Nanobody design against a Cysteiniphilum polymerase beta nucleotidyltransferase domain-containing protein

Target sequence: MMNYGLNNYHIDEIHAILSLFPEIKTAVLFGSRAMGNYKEASDIDIALIGKEINFKVLINLKDQFENSNIPYFVDLVDYQTIASEALLEHIDEVGIIIYNSPSAD

Starting nanobody: EVQLVESGGGLVQAGGSLRLSCVASGIDSISYNLAWYRQPPGNERDWVATILGRLTSYADSVKGRFTVSRDNAKNTLYLQMNSLEPEDTATYYCWDQNRDIWGQGTLVTVSS

Here is the predicted structure of the unmutated complex.
Amino acid sequence: MMNYGLNNYHIDEIHAILSLFPEIKTAVLFGSRAMGNYKEASDIDIALIGKEINFKVLINLKDQFENSNIPYFVDLVDYQTIASEALLEHIDEVGIIIYNSPSAD
Amino acid sequence: EVQLVESGGGLVQAGGSLRLSCVASGIDSISYNLAWYRQPPGNERDWVATILGRLTSYADSVKGRFTVSRDNAKNTLYLQMNSLEPEDTATYYCWDQNRDIWGQGTLVTVSS
Repeated sequence: MMNYGLNNYHIDEIHAILSLFPEIKTAVLFGSRAMGNYKEASDIDIALIGKEINFKVLINLKDQFENSNIPYFVDLVDYQTIASEALLEHIDEVGIIIYNSPSAD
Repeated sequence: EVQLVESGGGLVQAGGSLRLSCVASGIDSISYNLAWYRQPPGNERDWVATILGRLTSYADSVKGRFTVSRDNAKNTLYLQMNSLEPEDTATYYCWDQNRDIWGQGTLVTVSS
């Protein structure tokens, strides 16, 4: 029921929003919510995987989250562009895959 | 040219096991982000499993029965399929998510 400080309605809405963007193939939760040391108002940190993800996709995705019922800031990163080895290691160690595209057709 | 080639499919009885391989060629190293999808006869291609580095995720229908793994030295992605059921019958495809490249598929037929 409680998943990373998010209820099922939040998780369902995150999935619905991500599914609007076929460019997004996989999404990985990281940061405090993935580690379990989040606070009530902690950001939702999501790394996005997909070859076709670009700046326009990120802006449009942020807009969807801002107009949603999700009451937390959603911090989005494009996995392909992560230069920080520390961040990549963090995601590898504590990351949780929360979304996979249900169909590739 | 970069190619993915699946193998290991075939006819197997229900309750049996198969190990699928996906070998990448034309590159120095296999991508960090890889997935298996399957297309049952007359249906759309459905997600089966994802491996991202050491992180794995599975469709509910295969959890506990299938295991995805990788061998970076061989540029190979594997899918170990146990306790196979007739509904697992499909063409299985590997997908390099970073390069957006699919293999040609390998057919798995599970007889009752």

The site combined the target's strand residues K25, T26, I49, I97 and N100, helical D92, and the S101–D105 tail. The binder's CDR2 covered the target's I97, with CDR1 and CDR3 alongside, while its framework lined the tail. Numbering is sequential along each chain, without an antibody scheme.

All structures and binding changes here were computed, and none was measured. Each step was built on and compared with the reference, the best design up to that point.

Step 1. S57G, in CDR2, was predicted to benefit binding. The serine had packed against the target's I97 and hydrogen-bonded to its N100, whereas glycine only grazed I97. The binder's Y32 and Y37 gained hydrogen bonds to the target's Y79 and N100 respectively, though some other contacts were lost. Removing the side chain may have let the neighbours settle better. This became the reference.

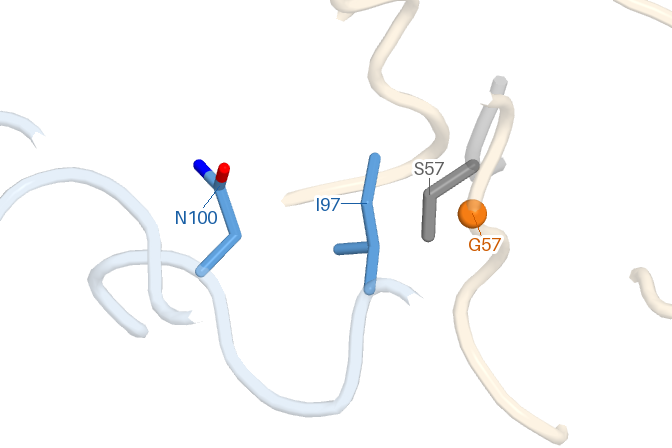
S57G near the target's I97 and N100, with the old side chain gray, the new one orange and target residues blue. Only one of the repeated predictions is pictured each time, with dashes for its possible hydrogen bonds; a bond that most other predictions lack is treated as absent in the text.

Step 2. N98R, in CDR3, sharply weakened predicted binding. The asparagine had only brushed the target's K51, and the variant could not be placed reliably. A long, positive side chain near that lysine may have been unfavorable in this setting.

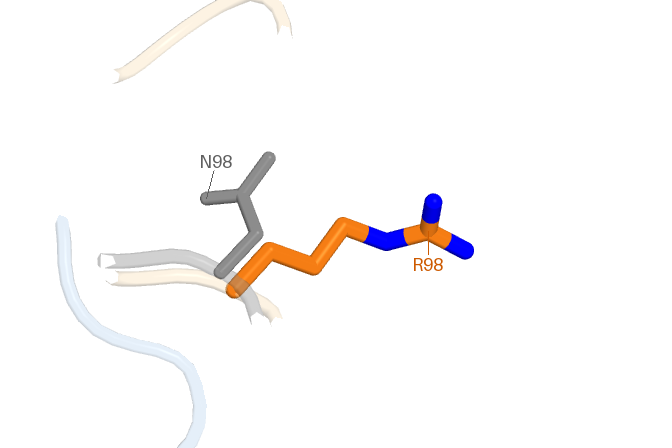
N98R overlaid on the reference pose, with no target residue near enough to draw.

Step 3. L52W, L55F, T56S and G57Q, all in CDR2, rendered the binder far less potent in the prediction. The leucines had rested on the target's I49 (from position 52) and G95 and I97 (from 55). No dependable pose emerged. Larger rings may have crowded this patch, but no single swap could be blamed.

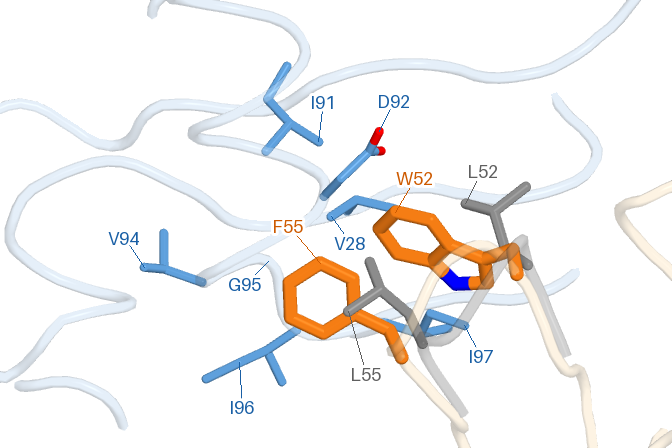
L52W and L55F overlaid on the reference pose, near the target's V28, G95 and I97.

Step 4. The L55S form was expected to grip the target less tightly. The leucine had covered the target's G95 and I97, a surface that a small polar serine would probably shield less well. The variant's placement was uncertain.

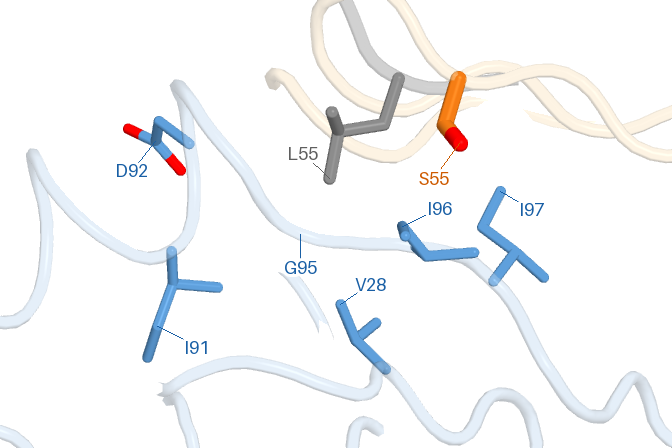
L55S beside the target's V28, G95 and I97.

Step 5. For predicted binding, T50N in CDR2 was very harmful. Threonine had both packed on the target's I97 and hydrogen-bonded to its N100. Asparagine can hydrogen-bond but lacks threonine's methyl group and compact branching, which may have mattered, though there was no reliable pose to check.

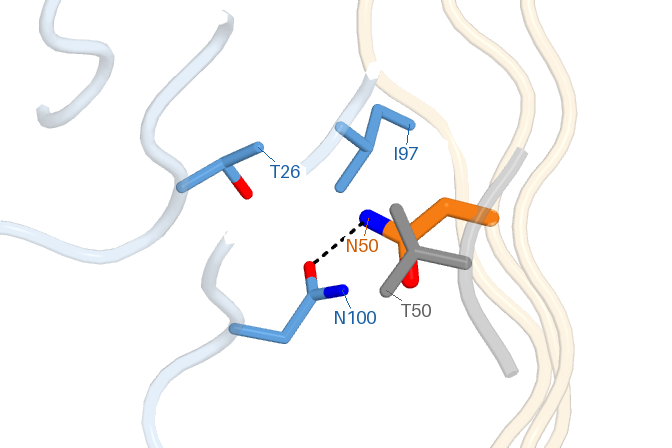
T50N beside the target's T26, I97 and N100.

Step 6. L52W, R54P, L55I and G57F together greatly weakened modelled binding, leaving no trustworthy pose. The binder's R54 had donated a hydrogen bond to the backbone of the target's D92, which proline cannot do. The other swaps reshaped the face against the target's I49 and I97, so the cause remained open.

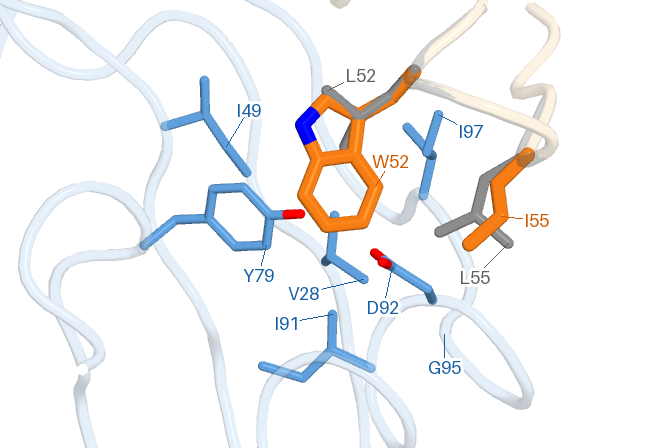
L52W and L55I overlaid on the reference pose, near the target's I49, G95 and I97.

Step 7. Y32F, in CDR1, left the binder neither more nor less potent by prediction. Losing the hydroxyl removed hydrogen bonds to the target's Y79 and D92, but the ring still packed on Y79, and the binder's N98 backbone gained a bond to the target's K51. The hydroxyl therefore seemed dispensable. The reference kept its tyrosine.

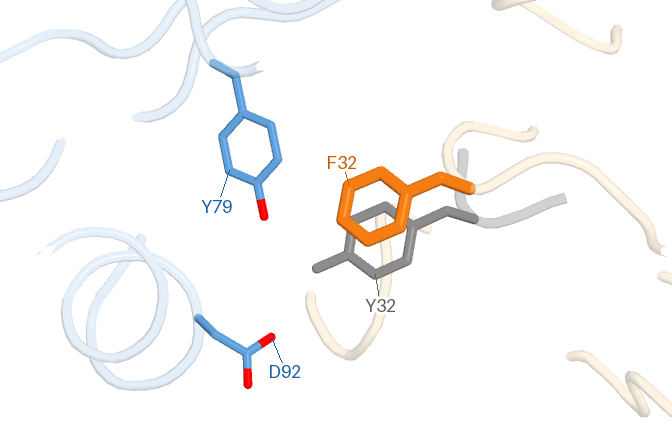
Y32F beside the target's Y79 and D92.

Step 8. The form carrying Y32F, T50F, L52M and R54F was predicted to grip far less tightly and had no credible pose. The swaps removed side chains that had hydrogen-bonded to the target's Y79, D92 and N100. Since Y32F alone was neutral, suspicion fell on the three CDR2 changes.

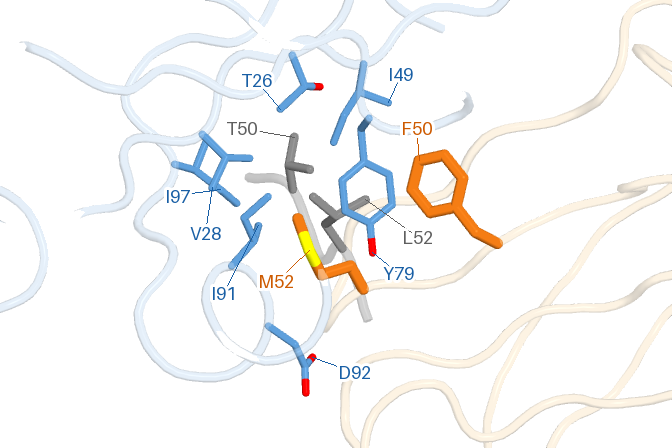
L52M and T50F near the target's T26, I49 and I97.

Step 9. D100F, in CDR3, was very harmful to computed binding. The aspartate had made only slight contact with the target's K51, too little to explain the result, and the variant was not placed with confidence. An acid may simply suit the target's nearby lysines better than an aromatic ring.

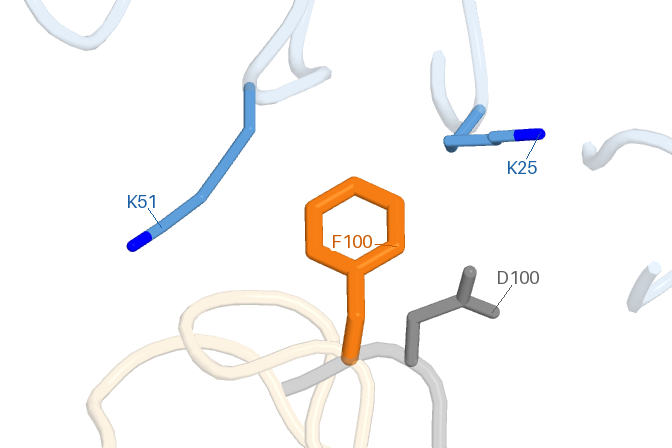
D100F near the target's K25 and K51.

Step 10. R54K, in CDR2, weakened predicted binding. Lysine kept the positive charge but has less reach and fewer hydrogen-bond donors, so it may have held the backbone of the target's D92 less well. The pose was too uncertain to confirm this.

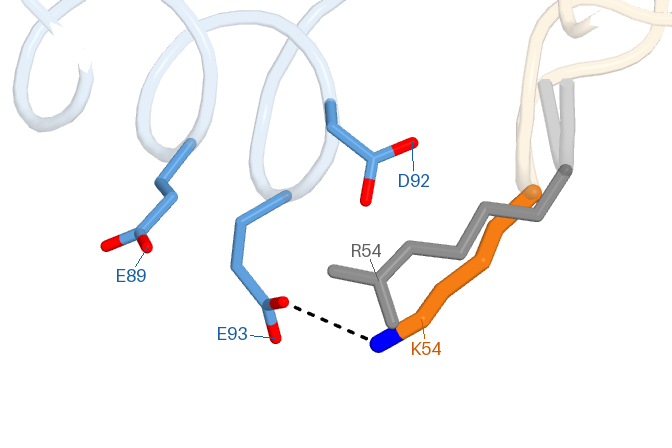
R54K near the target's E89, D92 and E93.

Step 11. Y32T, T50L, R54Y and D100A rendered the modelled binder much less potent, with no reliable placement. They removed the ring against the target's Y79, the hydroxyl bonded to its N100, the arginine at its D92 and the acid near its K51. These effects could not be separated.

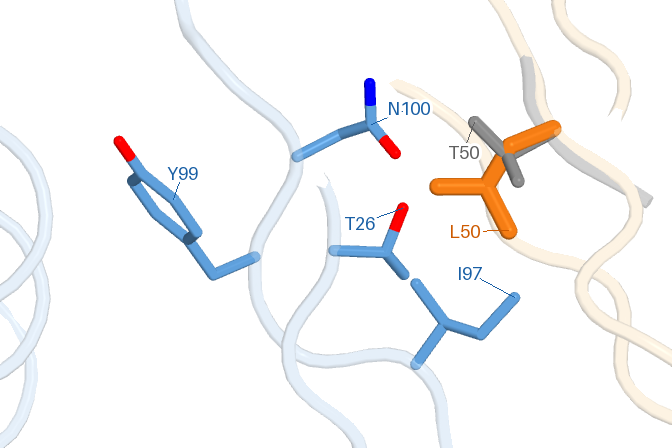
T50L overlaid on the reference pose, near the target's T26, I97 and N100.

Step 12. The W95Q form, altered in CDR3, was predicted to grip the target much more tightly. Tryptophan had packed on the target's K25, while glutamine made no lasting target contact. The contacts did not explain the gain, though the bulky ring may have hindered seating. This became the reference.

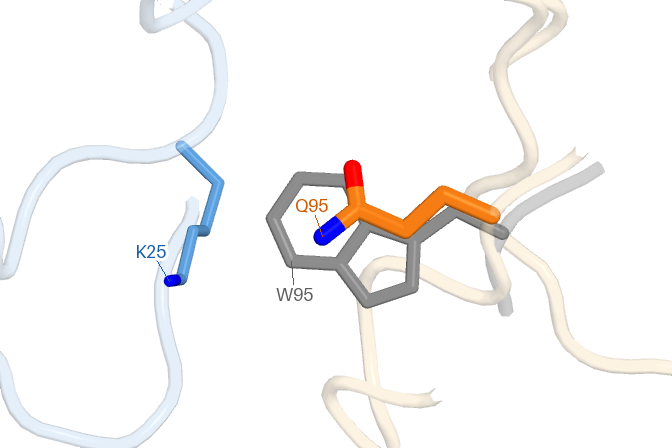
W95Q beside the target's K25.

Step 13. N98R, now alongside the binder's Q95, was again very harmful to predicted binding. The asparagine's light touch on the target's K51 gave way to an unresolved pose, so W95Q alone had apparently not made arginine acceptable.

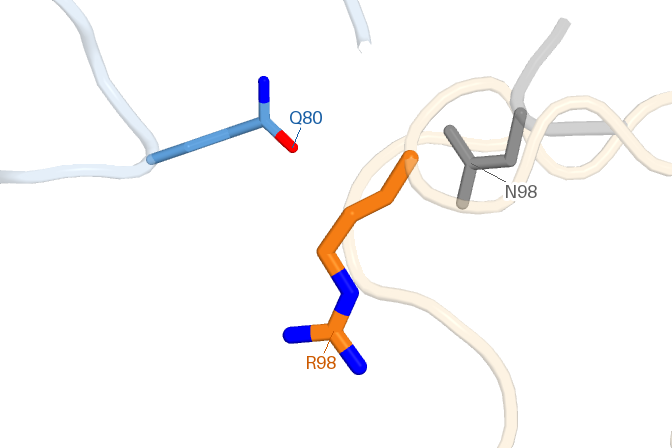
N98R near the target's Q80.

Step 14. L55S, on this reference, greatly weakened computed binding. Leucine had packed on the target's V28, G95 and I97. Serine kept the I97 contact and hydrogen-bonded to the backbone of G95 and I97, while the binder's Y32 lost its bond to the target's Y79. In this pose, the new bonds apparently did not repay the lost nonpolar cover.

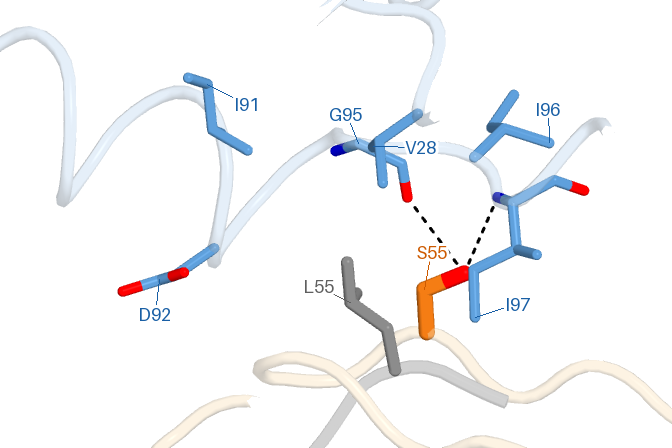
L55S near the target's V28, G95 and I97.

Step 15. N33G, in CDR1, rendered the binder more potent in the prediction. Asparagine had hydrogen-bonded to the target's T26, whereas glycine just grazed its I49. The binder's Y32 and L52 now packed on the target's I49 and T26 respectively, and its W47 replaced Y37 in bonding to the target's N100. Despite some lost contacts, the freed space may have allowed a closer fit. This became the reference.

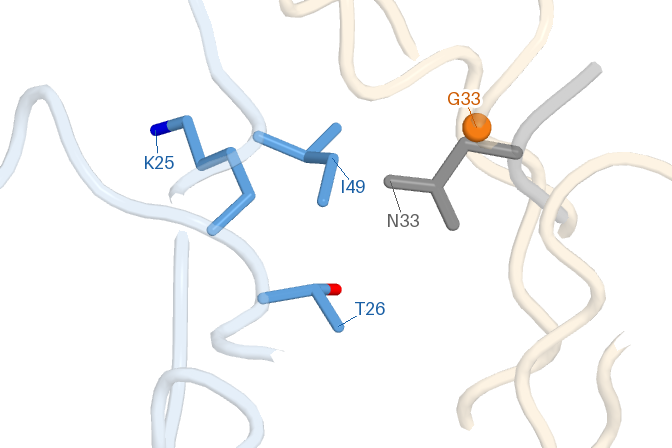
N33G near the target's K25, T26 and I49.

Step 16. The L55S form of this reference was expected to grip far less tightly. Packing on the target's D92 and G95 was exchanged for packing on its I97, and the binder's Y32 and W47 lost hydrogen bonds to the target's D92 and N100. Leucine seemed to help hold this pose.

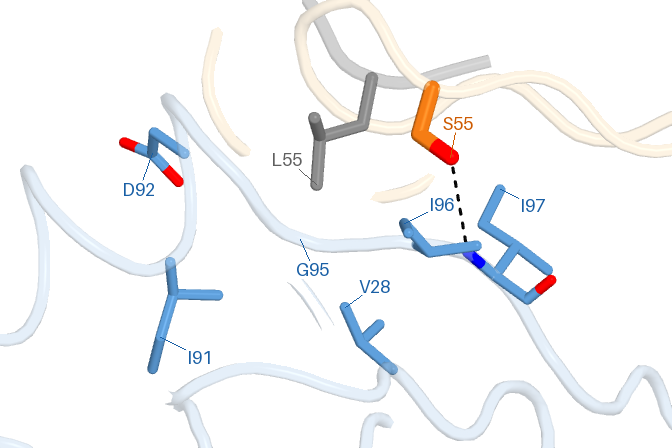
L55S near the target's D92, G95 and I97.

Step 17. G33A, L55S, G57S and N98R together were beneficial for predicted binding. The pose shifted. The binder's R98 hydrogen-bonded to the backbone of the target's Y79 and I82 and packed on Y79 and L88, where asparagine had made only glancing contacts. The binder's A33 also met Y79, while its Y32 left it. The binder's S55 and S57 both packed on the target's I97, bonding to that residue's backbone and to N100 respectively. L55S and N98R had each been unfavorable alone, so the shift probably gave them suitable partners, but no one swap could be credited. All four were kept.

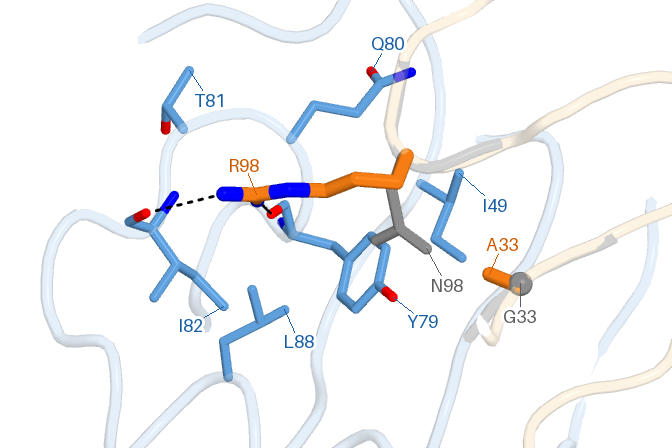
N98R and G33A near the target's Y79, I82 and L88, with the previous binder overlaid on the new pose.

The step 17 design was the best overall, with a confidently modelled interface and far stronger predicted binding than the start. It carried N33A, L55S, W95Q and N98R, with position 57 back to serine.

Final nanobody: EVQLVESGGGLVQAGGSLRLSCVASGIDSISYALAWYRQPPGNERDWVATILGRSTSYADSVKGRFTVSRDNAKNTLYLQMNSLEPEDTATYYCQDQRRDIWGQGTLVTVSS

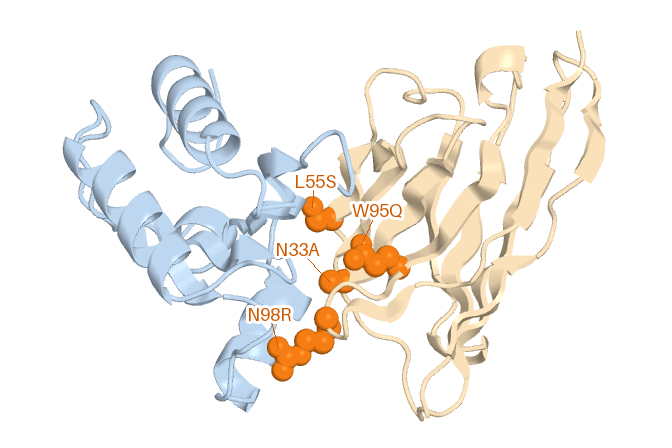
The whole complex, with the target pale blue, the binder pale orange and side chains differing from the start as orange spheres.

The predictions favored compact CDR2 side chains over the target's I97 and N100: threonine at binder position 50 for packing and hydrogen bonding, and leucine at 52 for nonpolar cover. Arginine was preferred to lysine at 54. They also favored a small residue at 33, glutamine over tryptophan at 95, and aspartate over phenylalanine at 100, beside the target's K51. The binder's Y37, R45, W47 and W102 held the target's tail, and its Q97 bonded to the target's T26 and Q80, though these positions were never varied.

Other preferences depended on the pose. Leucine at binder position 55, asparagine at 98 and glycine at 57 were favored originally, while serines at 55 and 57 and arginine at 98 were favored as a set with A33. The predictions argued against introducing L55S or N98R alone, and against combinations that put bulky aromatics into CDR2.